Q: The target is Sjogrens syndrome scleroderma autoantigen 1, from the TACK group.

Target sequence: MGQGRKDDVSRMVDLLRSGAVMLAETCPVCHTPLFKLKSGDVYCAACEKKVLIVKEGEAGEFKVLQLSTIMDLDRTIFAKLAELNDMIRHESDVDRLYELARCLIAWLEALDRVKKLKEDLS

Starting binder: SNILKIILQAISSAGPELLKDDGELEQDLEKLMEIEEDDDDEEEVDKLAKKIFKKIIKWMRRKKRQN

A: Every structure and outcome here is a computed prediction, with no experimental check.

Q: The first trial makes p.Lys63Arg and p.Lys64Ala in the binder's fourth helix. What happens?

A: Lys63 has no lasting contact with the target, while Lys64 rests against target Thr26. The pair is predicted to stabilize the complex greatly, and this design becomes the incumbent. Ala64 touches both Thr26 and His31 in a target loop, while Arg63 stays uninvolved. A small side chain at 64 may let the helix settle against that loop, though neither mutation is tested alone.

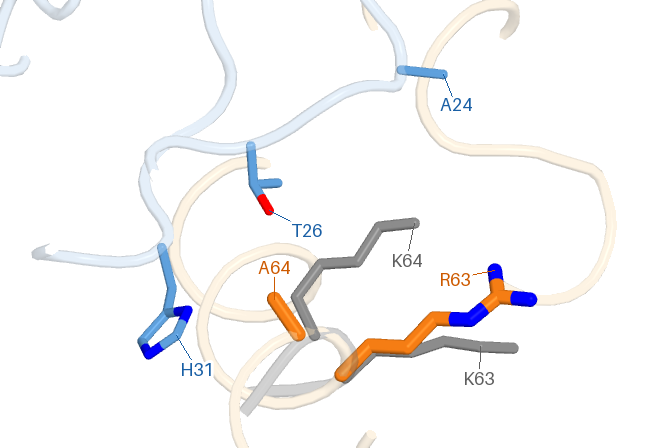
Binder p.Lys64Ala and p.Lys63Arg appear with old side chains in gray, new ones in orange, and target Ala24, Thr26 and His31 in blue. These views use one predicted model apiece and draw its polar contacts as dashes; the text goes by what most predictions agree on, which may be fewer bonds.

Q: How about adding p.Phe53Val and p.Ile57Phe, in the same helix?

A: Phe53 covers the target's hydrophobic Val9, Met12, Val13, Leu16 and Met22, and Ile57 meets its Met12 and Pro33. The result is a large predicted loss. Val53 no longer reaches Leu16 or Met22, Phe57 adds target Thr32, and binder Arg61 loses its salt bridge to target Asp8 and hydrogen bond to Thr32. The new ring may displace that arginine.

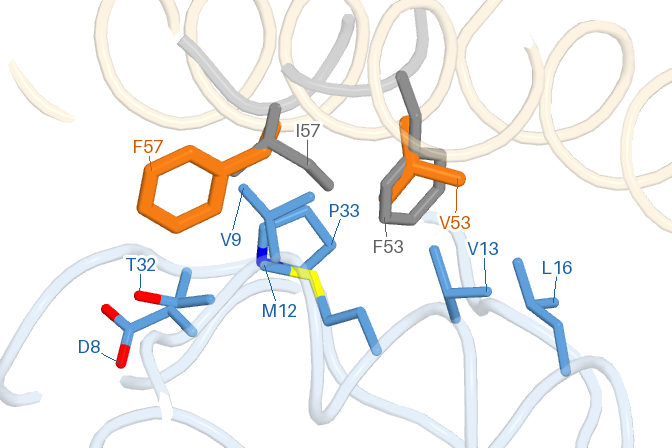
Binder p.Phe53Val and p.Ile57Phe are shown with target Asp8, Met12, Leu16, Thr32 and Pro33.

Q: What do p.Ile3Glu and p.Lys50Arg do?

A: Ile3, in the first helix, grazes target Val13 and Arg17, and Lys50, in the fourth, just reaches target Ser10. The mutations are predicted to be tolerated, without benefit, so the incumbent stays. Glu3 forms a salt bridge with Arg17, and Arg50 hydrogen-bonds to Ser10. However, Arg50 also brings positive charge near Arg17, and binder Gln9 loses a hydrogen bond, so the effects may cancel.

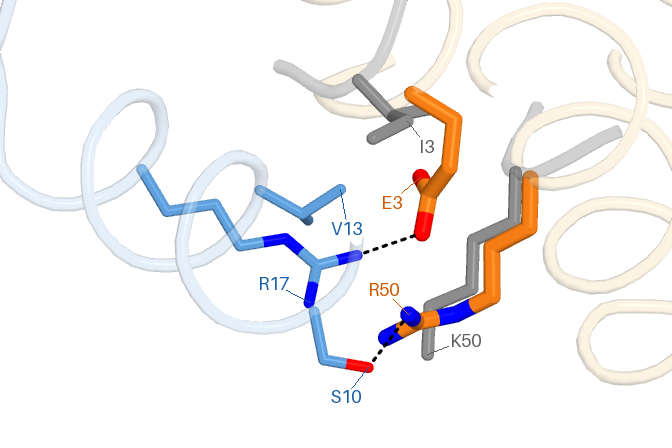
Target Ser10, Val13 and Arg17 accompany binder p.Lys50Arg and p.Ile3Glu.

Q: And p.Lys54Met with p.Ala64Gln?

A: Lys54 lies against target Val9, and Ala64 against target Thr26 and His31. This variant is predicted to bind far more weakly. It cannot be placed reliably on the target, so its contacts are unknown. Glutamine may be too large for position 64, but the change at 54 could also contribute.

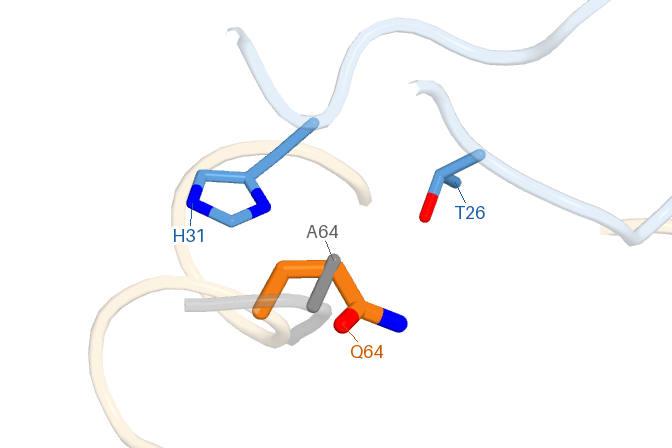
Binder p.Ala64Gln is drawn with target Thr26 and His31.

Q: What comes of p.Phe53Tyr and p.Met60Ile?

A: Phe53 occupies the hydrophobic patch, and Met60, two turns along, touches target Met22 and Pro33. The pair is predicted to be severely damaging, and no dependable binding arrangement emerges. Burying tyrosine's hydroxyl may be costly, and branched isoleucine may fit poorly where flexible methionine lies.

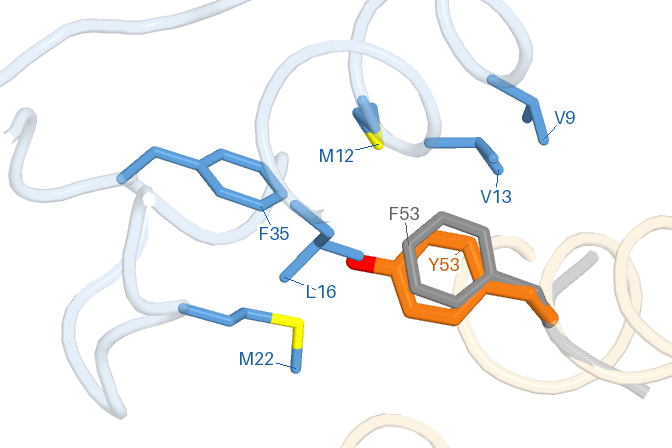
Binder p.Phe53Tyr appears with target Val9, Met12, Val13, Leu16, Met22 and Phe35.

Q: How does the trial of p.Asp46Gly and p.Arg61Asp go?

A: Both original residues make salt bridges from the fourth helix, Asp46 to target Arg17 and Arg61 to target Asp8. Arg61 also hydrogen-bonds to target Thr32. Replacing them is predicted to destabilize the complex greatly, leaving the binder's position uncertain. Neither replacement can make the original bridge, Asp61 may repel Asp8, and glycine may loosen the helix.

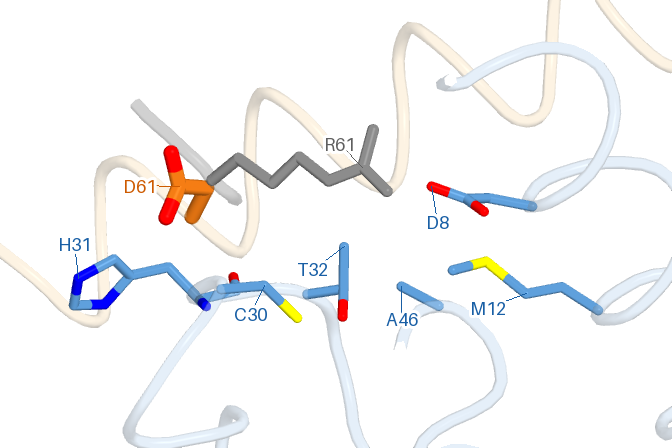
Target Asp8, His31 and Thr32 are among the residues drawn around binder p.Arg61Asp.

Q: What about p.Gln9Gly with p.Asp46Glu?

A: Gln9, in the first helix, hydrogen-bonds to the backbone of target Met22, while Asp46 pairs with target Arg17. Predicted binding is essentially unchanged, and neither mutation is kept. Glu46 preserves the salt bridge, and Gly9 makes no steady contact. This suggests that either acid serves at 46 and that the Gln9 bond is dispensable.

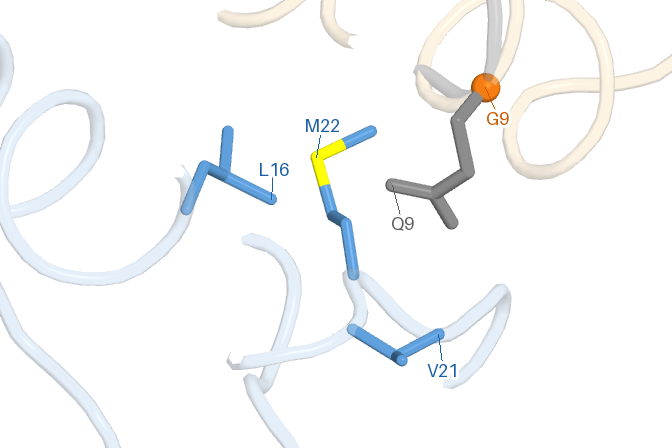
Binder p.Gln9Gly is shown with target Leu16, Val21 and Met22.

Q: What follows from p.Ile3Tyr and p.Arg61Phe?

A: Ile3 lightly brushes target Val13 and Arg17, and Arg61 engages target Asp8 and Thr32. Much weaker binding is predicted, with no trustworthy placement of the binder. Phenylalanine offers bulk but neither arginine's charge nor its hydrogen-bond donors, a plausible cause, although Tyr3 may share the blame.

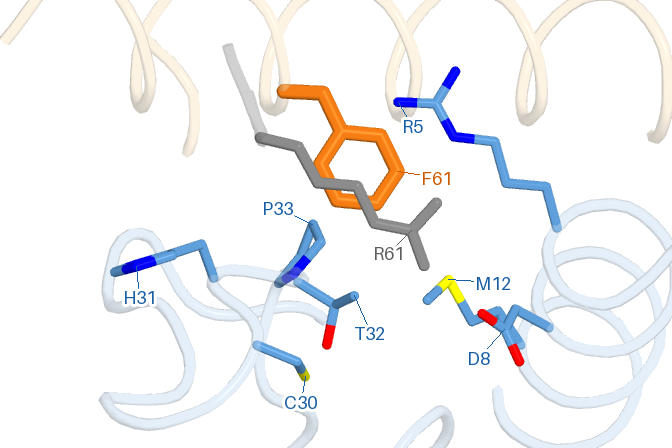
Binder p.Arg61Phe appears with target Arg5, Asp8, Met12 and Thr32.

Q: And if the mutations are p.Ile56Trp and p.Arg65Ser?

A: In the fourth helix, Ile56 only skims target Met22, and Arg65 leans on target His31. This is a clear predicted loss. Trp56 makes fuller contact with Met22, and Ser65 still touches His31, but binder Gln9 and Ser13 both lose their hydrogen bonds to the Met22 backbone. The bulky indole may push the first helix away.

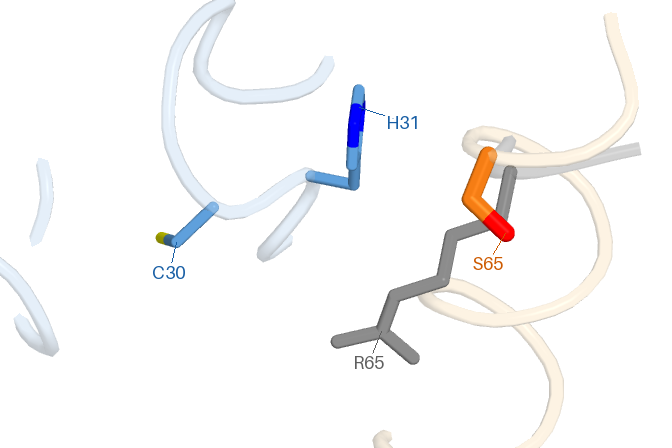
Target Cys30 and His31 are drawn with binder p.Arg65Ser.

Q: How do p.Phe53Tyr and p.Lys54Val fare together?

A: Phe53 spans the hydrophobic patch, sharing target Val9 with Lys54. The combination is predicted to destabilize the complex severely. Tyr53 retains only target Val13 and Leu16, Val54 hardly reaches Val9, and binder Ile6 loses target Arg17. A second loss involving tyrosine suggests that its hydroxyl suits this patch poorly, though valine is also a weak helix former.

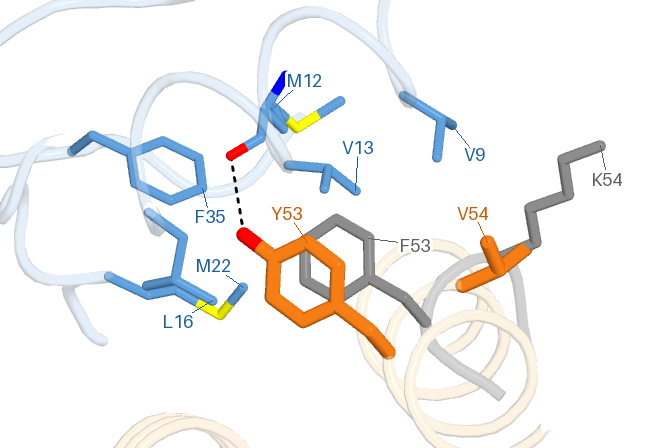
Binder p.Phe53Tyr and p.Lys54Val are shown with target Val9, Met12, Val13 and Leu16.

Q: What is the prediction for p.Gln9Val and p.Arg61Lys?

A: Gln9 bonds to the target's Met22 backbone, and Arg61 to its Asp8 and Thr32. The predicted loss is large, and the binding geometry is unresolved. Lysine keeps the charge but may be unable to engage both partners as arginine's broad guanidinium group does. Valine could also unsettle the first helix.

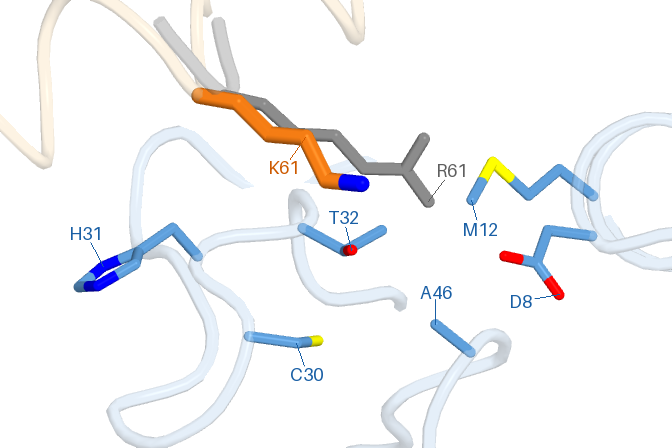
Binder p.Arg61Lys is drawn with target Asp8, Met12, His31 and Thr32.

Q: What about p.Ile57Arg and p.Arg65Tyr?

A: Ile57 sits against target Met12 and Pro33, and Arg65 against target His31. These mutations are predicted to be highly damaging. Tyr65 keeps His31, and Arg57 actually adds contacts, including a salt bridge to target Asp8. However, binder Phe53 loses target Val9 and Met12, and binder Gln9 loses its hydrogen bond. Burying a charge beside Met12 and Pro33 may cost more than the bridge repays.

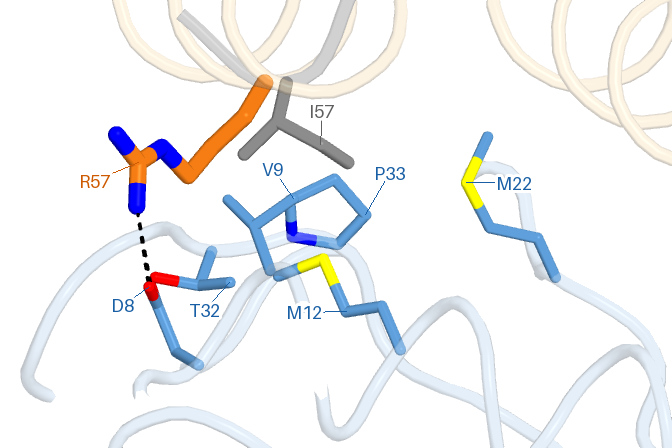
Target Asp8, Val9, Met12, Thr32 and Pro33 appear with binder p.Ile57Arg.

Q: What happens with p.Gln9Met and p.Ala64Leu?

A: Gln9 reaches the backbone of target Met22, and Ala64 nestles by target Thr26 and His31. The design is predicted to bind much more weakly. Its contacts cannot be read with confidence, but the result fits the idea that position 64 has little room.

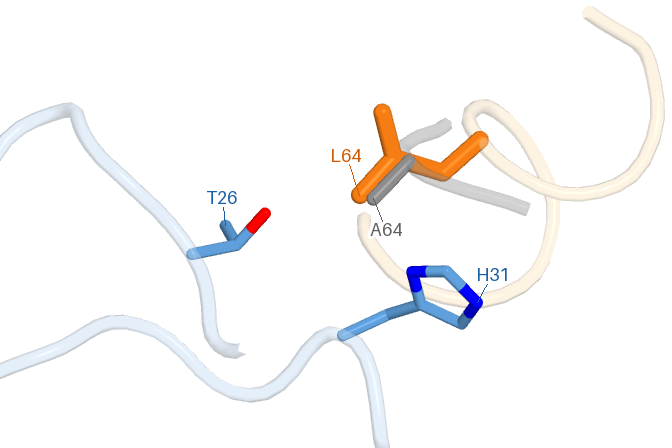
Binder p.Ala64Leu is shown with target Thr26 and His31.

Q: And p.Gln9Glu with p.Met60Tyr?

A: Both original residues contact target Met22, and Met60 also meets target Pro33. A large loss is predicted, with no reliable arrangement of the two chains. A rigid tyrosine ring may not fit the space that methionine fills, although the new charge at 9 cannot be excluded as a cause.

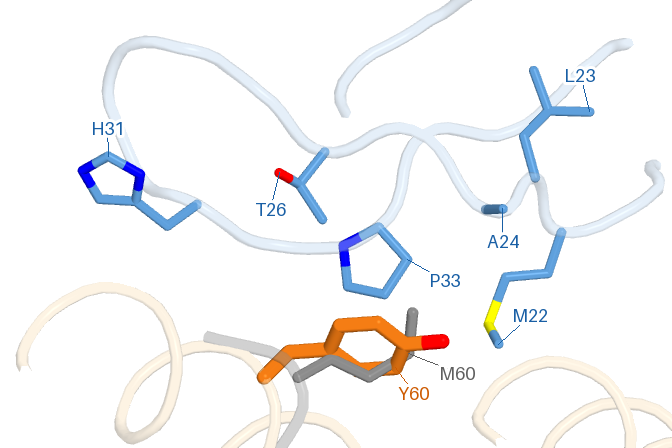
Binder p.Met60Tyr appears with target Met22, Leu23, Ala24 and Pro33.

Q: How does the design respond to p.Phe53Asn and p.Arg65Met?

A: Phe53 lies across the hydrophobic patch, while Arg65 touches target His31. The pair is predicted to destabilize the complex greatly, and where the binder sits is unclear. Small, polar asparagine is probably a poor match for that greasy surface, though the effect of Met65 cannot be separated.

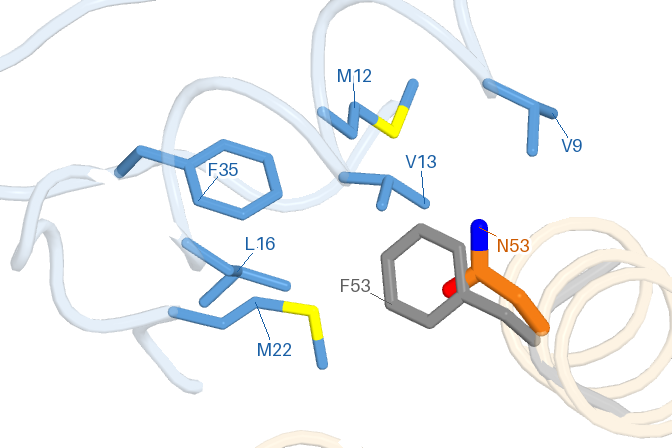
Binder p.Phe53Asn, laid onto the earlier design's pose, is shown with target Val9, Met12, Val13 and Leu16.

Q: What do p.Ile6Ala and p.Phe53Met do?

A: Ile6, in the first helix, touches target Leu16 and Arg17, and Phe53 shares Leu16 as part of its patch. The pair is predicted to be clearly advantageous, and this design becomes the incumbent. Ala6 keeps Leu16, and Met53 contacts target Val13 and Leu16. Binder Ile3 now rests against Leu16 and Arg17, and binder Lys50 gains target Val9. A smaller residue at 6 and a flexible, nonpolar one at 53 may let their neighbors settle closer. Tyr53 reaches the same target residues as Met53, so those contacts alone do not explain the gain.

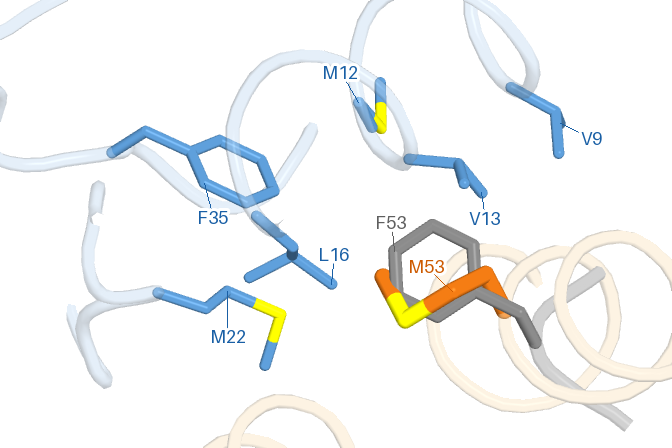
Binder p.Phe53Met is drawn with target Val9, Met12, Val13, Leu16, Met22 and Phe35.

Q: What comes of adding p.Ser1Gln and p.Ile11Asp?

A: Neither Ser1, at the binder's tip, nor Ile11, in its first helix, has a steady target contact. The variant is predicted to bind far more weakly. Gln1 stays free, Asp11 touches target Ala24, and binder Ala49 and Met53 gain contacts. Meanwhile, binder Ser13 loses its hold on target Met22, and binder Lys50 loses target Val13. Aspartate may disturb the first helix or its packing within the binder, shifting the interface.

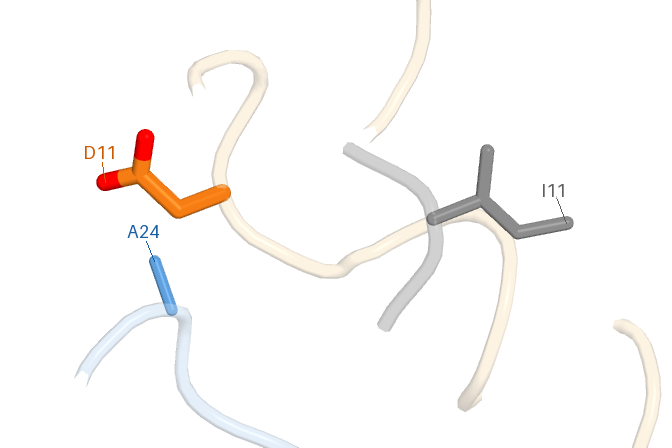
Binder p.Ile11Asp appears with target Ala24, with the old binder laid onto the new pose.

Q: Which design is best overall?

A: It is the one carrying p.Ile6Ala, p.Phe53Met, p.Lys63Arg and p.Lys64Ala, which is predicted to bind far more tightly than the starting binder, through a confidently modelled interface.

Final binder: SNILKAILQAISSAGPELLKDDGELEQDLEKLMEIEEDDDDEEEVDKLAKKIMKKIIKWMRRRARQN

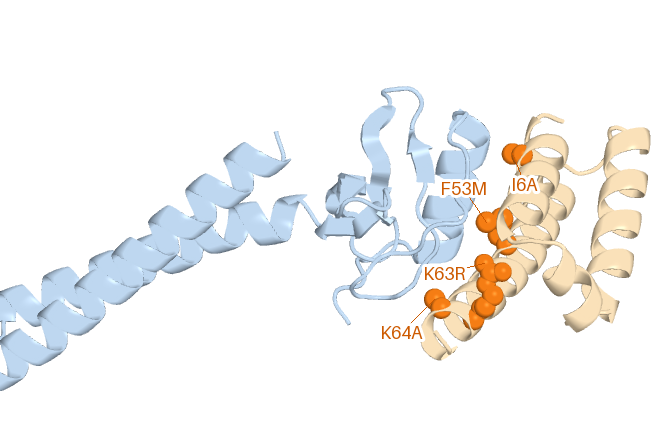
The whole final complex shows the target in pale blue and the binder in pale orange, with side chains that differ from the start as orange spheres.

Q: What does this target want from a binder?

A: The predictions favor a nonpolar stripe along the binder's fourth helix, with Met53, Ile56, Ile57 and Met60 covering target Met12, Val13, Leu16, Met22 and Pro33. They also favor alanine at 64, against the target's Thr26 and His31, and alanine at 6 when paired with Met53.

Around that stripe, they favor Arg61 for target Asp8 and Thr32, an acid at 46 for target Arg17, and Ser13 for the backbone of target Met22. The hydrogen bond from binder Gln9 appears optional.

They disfavor polar residues or valine at 53, arginine or phenylalanine at 57, isoleucine or tyrosine at 60, larger residues at 56 and 64, aspartate at 11, and replacing Arg61, even with lysine. Every trial that replaces binder Arg65 also brings a predicted loss. Because the mutations all come in pairs, each preference at a single position remains an inference.